Engineer: The target is ribosomal-protein-alanine N-acetyltransferase from Eubacteriales, possibly just one domain of it: MRVYKDKKLTKVVCNNCGKNIKVNNSTIEEGVFFADYKWGYFSKKDGREDTFDLCEKCYDEITEKFLYKINTKNYTELL

The starting antibody Fv, with its heavy chain (HC) and light chain (LC) each numbered sequentially, is: VH: DVQLQESGPSLVKPSQTLSLTCSVTGDSGTSFRLSWIRKFPGNRLEYMGYVYYEDDKYYNPSLKSRISITRDTSKNQYYLDLNSVTTEDTATYYCANTPYGYWGQGTLVTVSA VL: DIVLTQSPATLSVTPGNSVSLSCRASQSVAILFHWYQQKSHESPRLLIKAASQRASGIPSRFSGSGSGTDFTLSINSVETEDFGMYFCQQTFDDDQTFGGGTKLEIK

Here is the predicted structure of the unmutated complex.
Amino acid sequence: MRVYKDKKLTKVVCNNCGKNIKVNNSTIEEGVFFADYKWGYFSKKDGREDTFDLCEKCYDEITEKFLYKINTKNYTELL
Amino acid sequence: DVQLQESGPSLVKPSQTLSLTCSVTGDSGTSFRLSWIRKFPGNRLEYMGYVYYEDDKYYNPSLKSRISITRDTSKNQYYLDLNSVTTEDTATYYCANTPYGYWGQGTLVTVSA
Amino acid sequence: DIVLTQSPATLSVTPGNSVSLSCRASQSVAILFHWYQQKSHESPRLLIKAASQRASGIPSRFSGSGSGTDFTLSINSVETEDFGMYFCQQTFDDDQTFGGGTKLEIK
Repeated sequence: MRVYKDKKLTKVVCNNCGKNIKVNNSTIEEGVFFADYKWGYFSKKDGREDTFDLCEKCYDEITEKFLYKINTKNYTELL
Repeated sequence: DVQLQESGPSLVKPSQTLSLTCSVTGDSGTSFRLSWIRKFPGNRLEYMGYVYYEDDKYYNPSLKSRISITRDTSKNQYYLDLNSVTTEDTATYYCANTPYGYWGQGTLVTVSA
Repeated sequence: DIVLTQSPATLSVTPGNSVSLSCRASQSVAILFHWYQQKSHESPRLLIKAASQRASGIPSRFSGSGSGTDFTLSINSVETEDFGMYFCQQTFDDDQTFGGGTKLEIK
């Protein structure tokens, strides 16, 4: 969940656990999964946009319960 | 479904350390953030602090020199230590996962000579 | 500290009538604001989270509204089981605070 004041990001809160994600001068300084999805033409939710945030701990807990494991690719070069 | 229960002494002498345990049963997961909250005589609620994954803690500044909140993940237990208590620390102590609505039953701790 | 001021301190109502409880924050807490009920000898019970979202198992006669600094809990057609204390809470910062409470009692 994201909170803005005067169009500047002031707070990011995990939708699942309520943890405050570190934000400094409108910059997110902690790992967070941000979902932003616009439901499309074939959906019963067509024209709806959903957003939410998960801290890394909640992301791991939720995705671990998936029937199939998430696909993971590790990058060895960081530029 | 998660259940919380406080345990510890109901009577503590002034200047001693108040030590409470919160036992958590059910599927809390590893993302469980545990808070300690106390209710004074006269219905005033005070947020004491929380512990979340090992490096994420908060202590109320009014208690910061006296309070410690810790956890044992192998036992799924959480601990409150409040040092150097006075009669003003007499309250009902709750462990809770706020704002998700999981609360222990509360334990009354009286600080008296 | 973000101070939460609840009003009125006591509210007397005949069952079947509707009431509104107020909580005002000393500064904006956006929607990081929650309502609890506490009956005698019981733990607090979460009613409303994030200003307007009913918690699981809470009857539809309870509703919350507001954002920023002014928040309202509404109870339509009060039932005898609704009498007790009501507290507001903010979680906008880690220094969380509660309101002083409103006592809902039978008229």

Analyst: All structures and effects on binding here are computed predictions, not measurements.

Engineer: Does the first trial, HC G29Y, cost us anything in binding to the target?

Analyst: No, predicted binding holds. HC G29, in CDR-H1, only grazes target E61, and tyrosine does little more, brushing target E61 and K65. HC R33 also picks up a contact with target K19. The ring seems to find no surface to settle against, and the starting design remains our template.

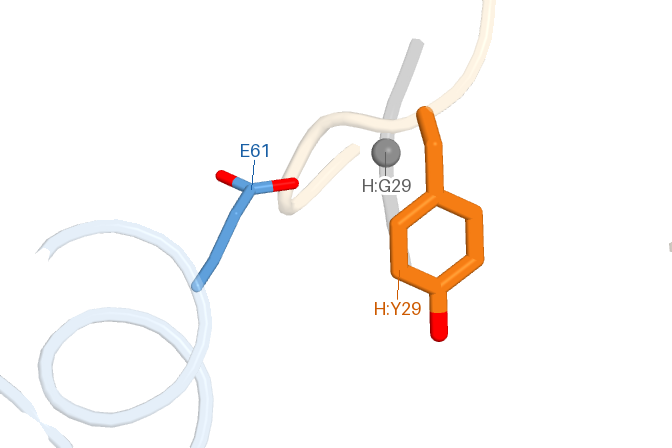
HC G29Y near target E61, with the old side chain gray, the new one orange and target residues blue. Here and below, any dashes link polar atoms that lie close in one sampled model; the discussion ignores those that don't recur across predictions.

Engineer: Could HC Y52R/Y53F weaken the interaction?

Analyst: Yes, it is predicted to. In CDR-H2, HC Y52 lies against target C17, K19 and K57, and HC Y53 against K57. The variant has no reliable pose, so its contacts are unknown. Putting arginine between two lysines is a plausible problem, but this trial cannot separate the changes.

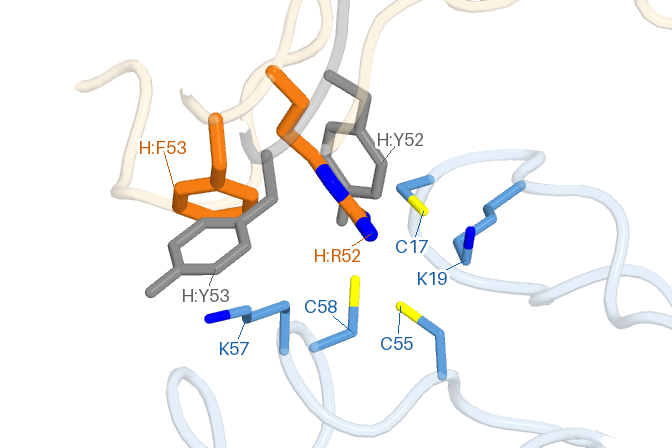
HC Y52R/Y53F with target C17, K19, C55, K57 and C58.

Engineer: Would HC Y52F alone make the binder better?

Analyst: Probably not; predicted binding looks unchanged. Phenylalanine keeps the contacts with target C17 and K19 but drops the one with K57. That suggests the ring does the useful work and the hydroxyl is dispensable. The template keeps its tyrosine.

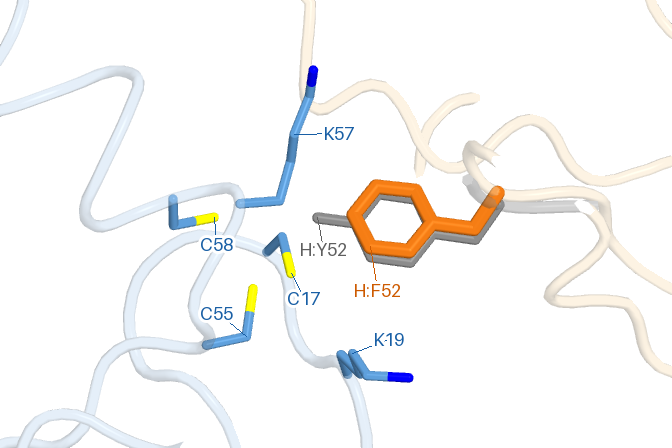
HC Y52F with target C17, K19, C55, K57 and C58.

Engineer: Would it bind better or worse after HC Y53A?

Analyst: Neither, it is expected to be similar. Alanine gives up the ring's contact with target K57, while HC R33 gains one with target K19. Apparently the ring at HC 53 contributes little. The template stands.

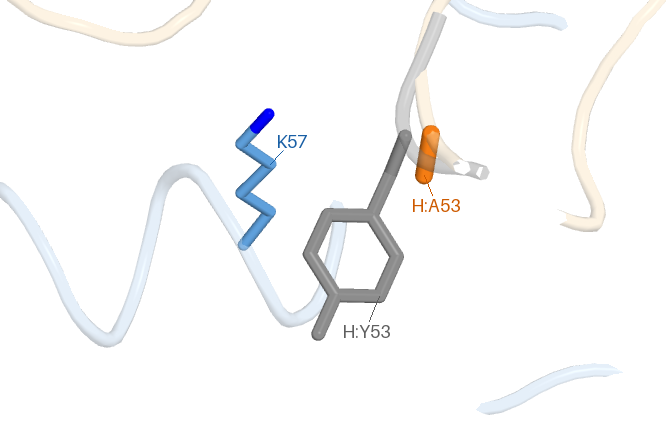
HC Y53A beside target K57.

Engineer: Is there a binding cost to HC S28R/G29N/T30E?

Analyst: None is predicted. HC 28 loses its faint touch on target E61, and HC N29 now hydrogen-bonds to that glutamate. HC E30 turns threonine's packing against target K57 into a salt bridge and keeps the backbone hydrogen bond to E61. The new bonds bring no net gain, perhaps because exposed polar groups are already well satisfied by water, so we keep the template.

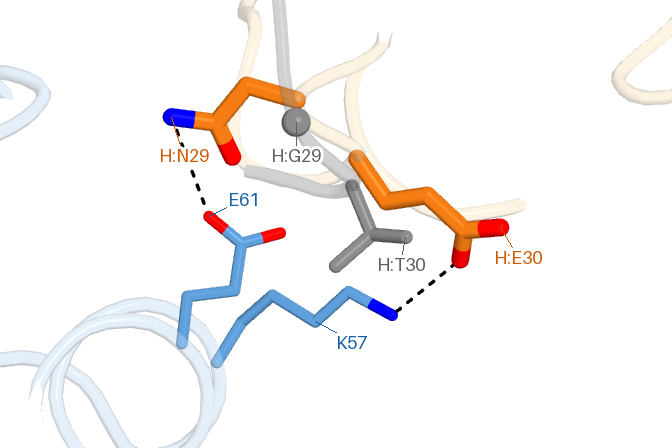
HC G29N/T30E with target K57 and E61.

Engineer: Could HC S31D weaken the interaction?

Analyst: Unlikely; modelled binding stays similar. HC S31 nestles against helical target residues K57 and C58 and hydrogen-bonds to E61. Aspartate makes a salt bridge with K57 but loses the other two. The HC T30 backbone bond to target E61 and the HC Y52 contact with target K19 also go. It looks like an even trade, and serine stays.

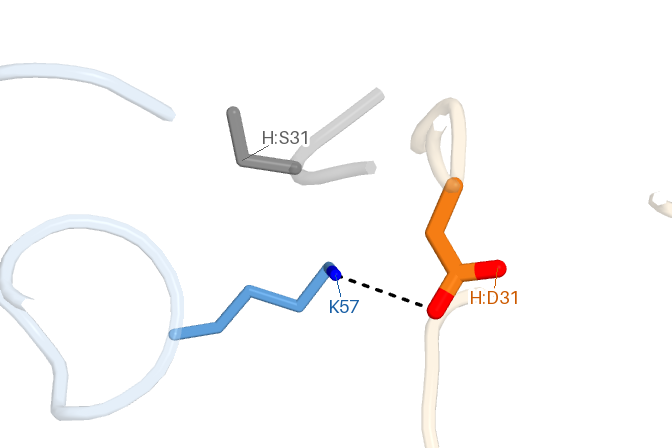
HC S31D beside target K57, with the old binder laid onto the new pose.

Engineer: Would HC S31E with LC D93Y improve the binder?

Analyst: Probably not; the prediction is worse, with no dependable pose to inspect. Glutamate may be too long for the serine's place, and it brings a negative charge toward target E61. LC D93, in CDR-L3, only skims target K11 and N20, but a bulky tyrosine there could also be responsible.

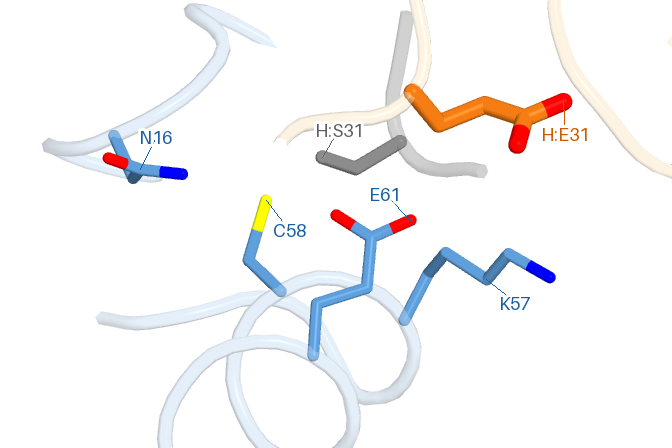
HC S31E with target N16, K57, C58 and E61.

Engineer: Is binding better or worse after HC Y53R?

Analyst: Worse, by the prediction. The tyrosine rests on target K57, and with arginine the complex has no trustworthy arrangement. Since alanine is tolerated here, losing the ring is an unlikely cause. Repulsion between arginine and that lysine fits better.

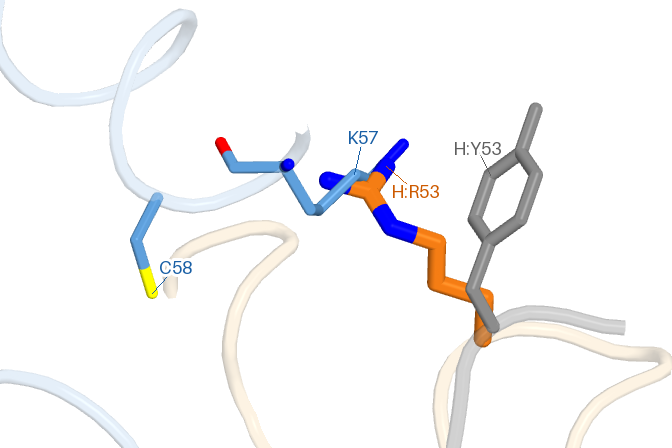
HC Y53R with target K57 and C58, the variant laid onto the earlier design's pose.

Engineer: Do we give up any binding with HC S28N?

Analyst: No, computed binding holds. The serine hardly reaches target E61, and asparagine makes no lasting contact. This position seems to lie outside the working interface, and the template is still the starting design.

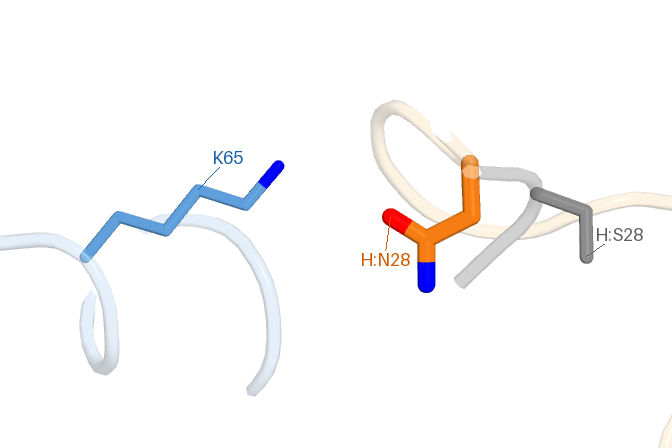
HC S28N with target K65.

Engineer: Could HC T30R with LC F92L/D94L weaken the interaction?

Analyst: Yes, predicted binding falls sharply, and no pose is credible. HC T30 contacts target K57 and E61, LC F92 lies on target K11 and bonds to it through the backbone, and LC D94 hydrogen-bonds to target N20. The changes put a positive charge near K57, remove an aromatic ring and replace a polar partner with a hydrocarbon. Any of them could contribute.

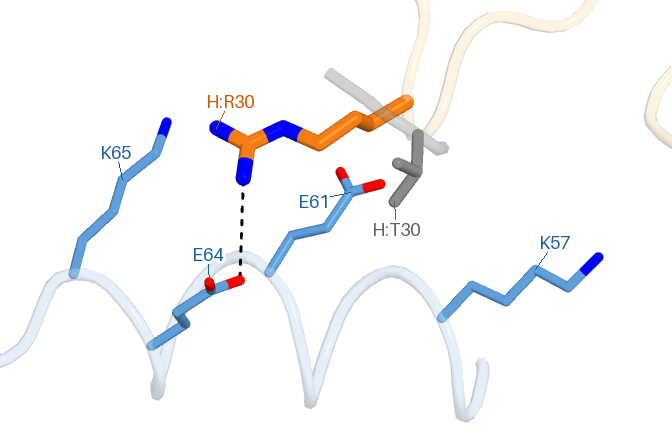
HC T30R with target K57, E61, E64 and K65.

Engineer: Would HC Y100R with LC F92W make the binder better?

Analyst: Probably, yes; predicted binding improves. HC Y100, in CDR-H3, has no stable contact, whereas arginine, with its long reach and several donors, hydrogen-bonds to both the side chain and backbone of target N16. LC W92 keeps the packing and backbone bond to target K11, and its larger ring extends to target V3. Either or both may account for the gain, and both enter the template.

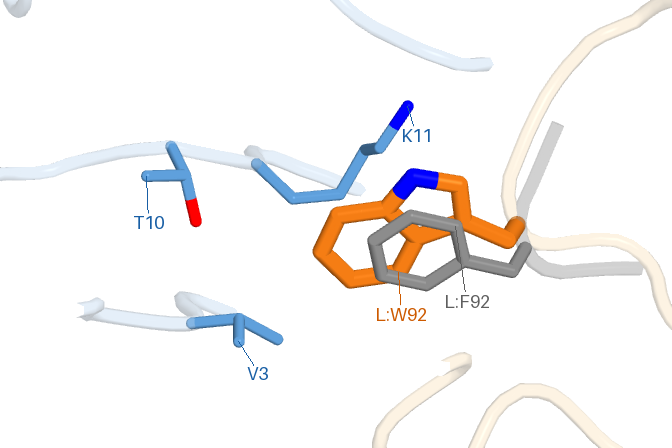
LC F92W with target V3, T10 and K11.

Engineer: Would that template bind better or worse after HC R33I?

Analyst: Better, according to the prediction. HC R33, in CDR-H1, hydrogen-bonds to the backbone of target G18 and lies against K19. Isoleucine gives up the bond and keeps the packing. HC Y50 now meets target K19 too, and HC S31 gains hydrogen bonds to the backbone of target K57 and C58. My reading is that a neutral, compact side chain suits the lysine's hydrocarbon stem better than another positive charge. HC I33 is carried forward.

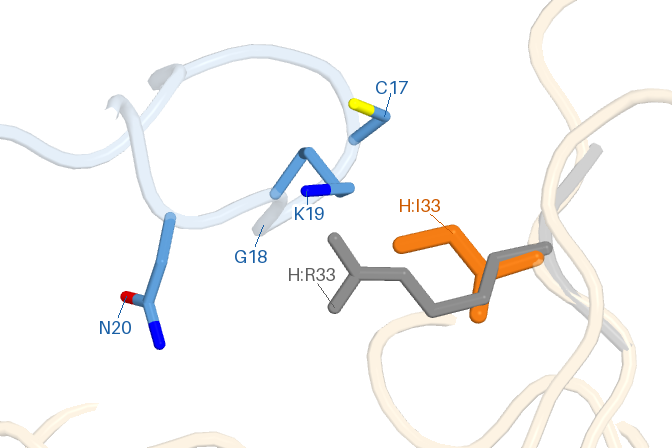
HC R33I with target C17, G18, K19 and N20.

Engineer: Does HC S31R/Y53K with LC W92R cost us binding?

Analyst: Yes, the predicted loss is large, and the pose becomes too uncertain to read. Gone are the hydrogen-bonding serine and the rings that cover target K57, V3 and K11. All three replacements are positive and sit near target lysines, so repulsion is a reasonable guess, though none can be singled out.

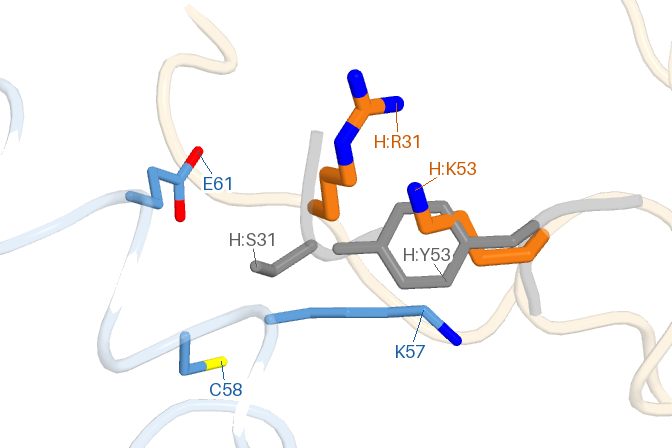
HC S31R/Y53K with target K57, C58 and E61.

Engineer: Could HC S31H/Y50D/Y52S weaken the interaction?

Analyst: Yes, it likely weakens it greatly. HC H31 touches target C17, K57, C58 and E61, and HC T30 gains contact with E61, but the serine's bonds to the target backbone disappear. HC D50 and S52 no longer hold the target, where the tyrosines together cover C17, K19, C55 and K57. The salt bridge from HC D56 to target K19 also breaks. Extra contact along the helix apparently cannot replace what is lost around K19.

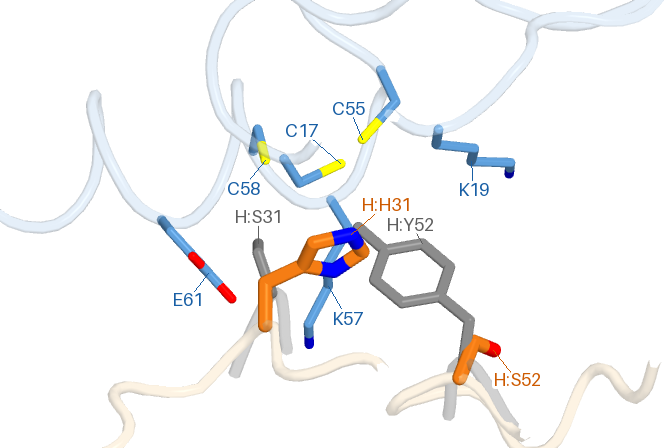
HC S31H/Y52S with target C17, K19, C55, K57, C58 and E61.

Engineer: Would HC Y50A/Y53W with LC L32F give us a better binder?

Analyst: Probably not; predicted binding is far worse. HC W53 spreads from target K57 onto C17, K19 and C55, and LC F32, in CDR-L1, adds target V3 and K11 to leucine's M1 and V13. But HC A50 lets go of target K19, and HC S31 loses its packing on target C58 and its bonds to the backbone of K57 and C58. The bigger rings may displace their neighbours, or the missing tyrosine may be what matters.

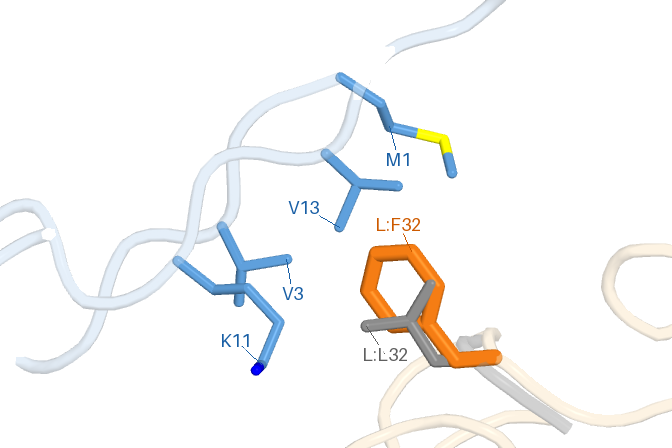
LC L32F with target M1, V3, K11 and V13.

Engineer: Better or worse after HC Y50F with LC D94S?

Analyst: Worse, in the prediction. HC F50 loses the tyrosine's contact with target K19, and the shorter LC S94 loses the hydrogen bond to target N20. HC S31 also swaps its bonds to the backbone of target K57 and C58 for packing on K57. Both changes loosen the hold on the same target loop, so I cannot say which counts more. The template stays as it is.

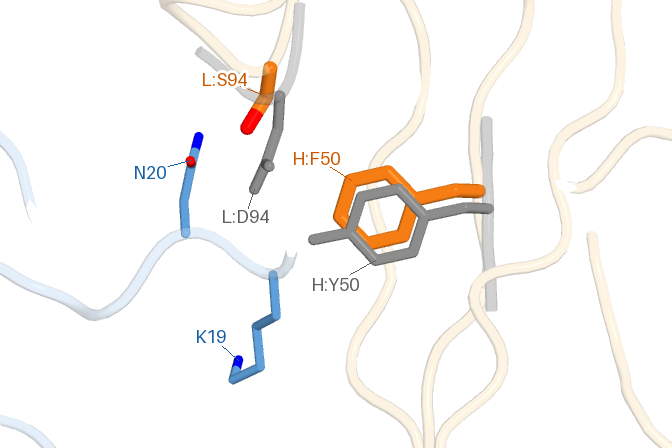
HC Y50F and LC D94S with target K19 and N20.

Engineer: Does HC Y52F/Y53D/P99H cost anything in binding?

Analyst: No, it is predicted to gain binding. HC F52 keeps the packing on target C17, K19, C55 and K57 and adds a backbone hydrogen bond to K57. HC D53 still touches that lysine and now forms a salt bridge with it. In CDR-H3, HC H99 lies on target G18, where proline touches C17. HC Y50 gains a hydrogen bond to target K19, while HC S31 again trades its bonds to the target backbone for packing on K57.

The salt bridge is an attractive explanation, since arginine at HC 53 is unfavorable and HC Y52F alone is neutral on the starting design. Still, the histidine may contribute. All three changes join the template.

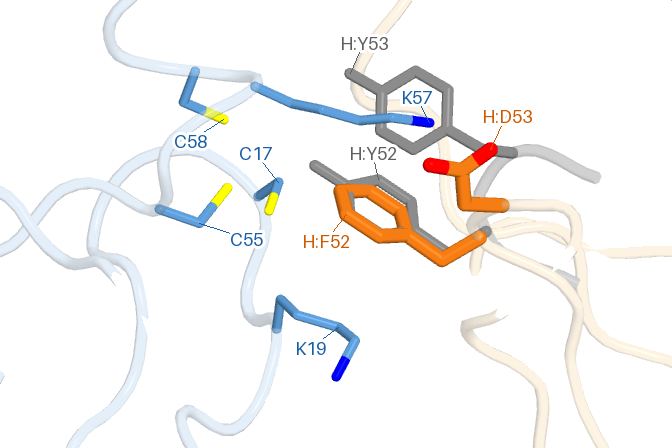
HC Y52F/Y53D with target C17, K19, C55, K57 and C58.

Engineer: Could HC S31K weaken the interaction?

Analyst: Yes, weaker binding is predicted. Lysine touches target K57 and E61 but forms no salt bridge with the glutamate, and it loses serine's hydrogen bond there and the contact with C58. The HC T30 backbone bond to target E61 and the HC Y50 bond to target K19 also go. New contacts, HC D55 pairing with target K57 and HC H99 touching target C17, do not compensate. The site seems to prefer a short side chain, so serine stays.

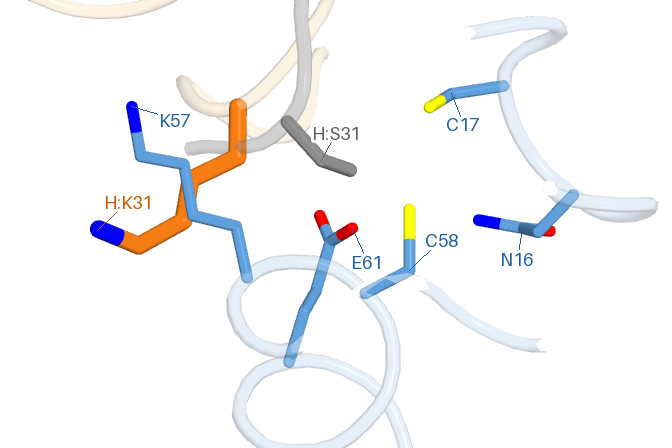
HC S31K with target N16, C17, K57, C58 and E61.

Engineer: Which design is best overall?

Analyst: The current template, with HC R33I/Y52F/Y53D/P99H/Y100R and LC F92W. It is predicted to bind far better than the start, with a confidently modelled interface: VH: DVQLQESGPSLVKPSQTLSLTCSVTGDSGTSFILSWIRKFPGNRLEYMGYVFDEDDKYYNPSLKSRISITRDTSKNQYYLDLNSVTTEDTATYYCANTHRGYWGQGTLVTVSA VL: DIVLTQSPATLSVTPGNSVSLSCRASQSVAILFHWYQQKSHESPRLLIKAASQRASGIPSRFSGSGSGTDFTLSINSVETEDFGMYFCQQTWDDDQTFGGGTKLEIK

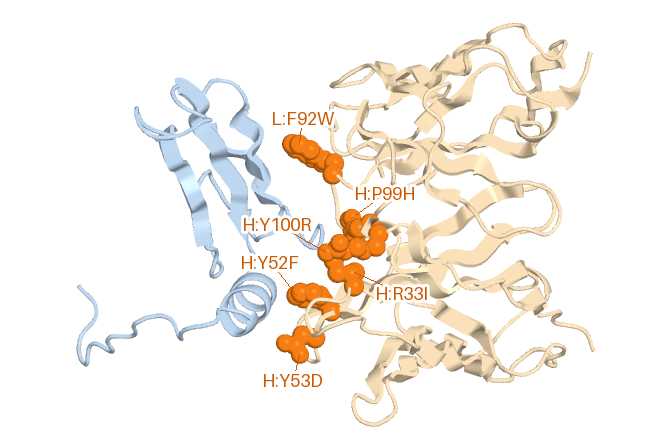
The whole final complex, target pale blue and binder pale orange, with side chains that differ from the start as orange spheres.

Engineer: What does this target want from a binder?

Analyst: The predictions favor surrounding target K19 and K57 with nonpolar surface and acidic partners. That means hydrophobic isoleucine at HC 33, tyrosine at HC 50, an aromatic ring at HC 52, and aspartates at HC 53 and HC 56, although the latter sits close to the like charge of target E30. A short polar residue at HC 31 suits the helix, while the backbone of HC 30 bonds to target K57 and E61.

Along the target loop, the favored design has HC R100 bonding to N16, HC H99 against G18 and LC D94 bonding to N20. LC A30, I31, L32 and W92 give nonpolar cover to target M1, V3, T10, K11 and V13. Several of these preferences come from combined changes and are less certain individually.

The predictions argue against positive charges near the target's lysines, especially at HC 31, 33 and 53, against long side chains at HC 31, and against combinations that strip the rings from HC 50, HC 52 or LC 92. Changes at HC 28 and 29 offer little, and touching more of the target does not by itself improve predicted binding.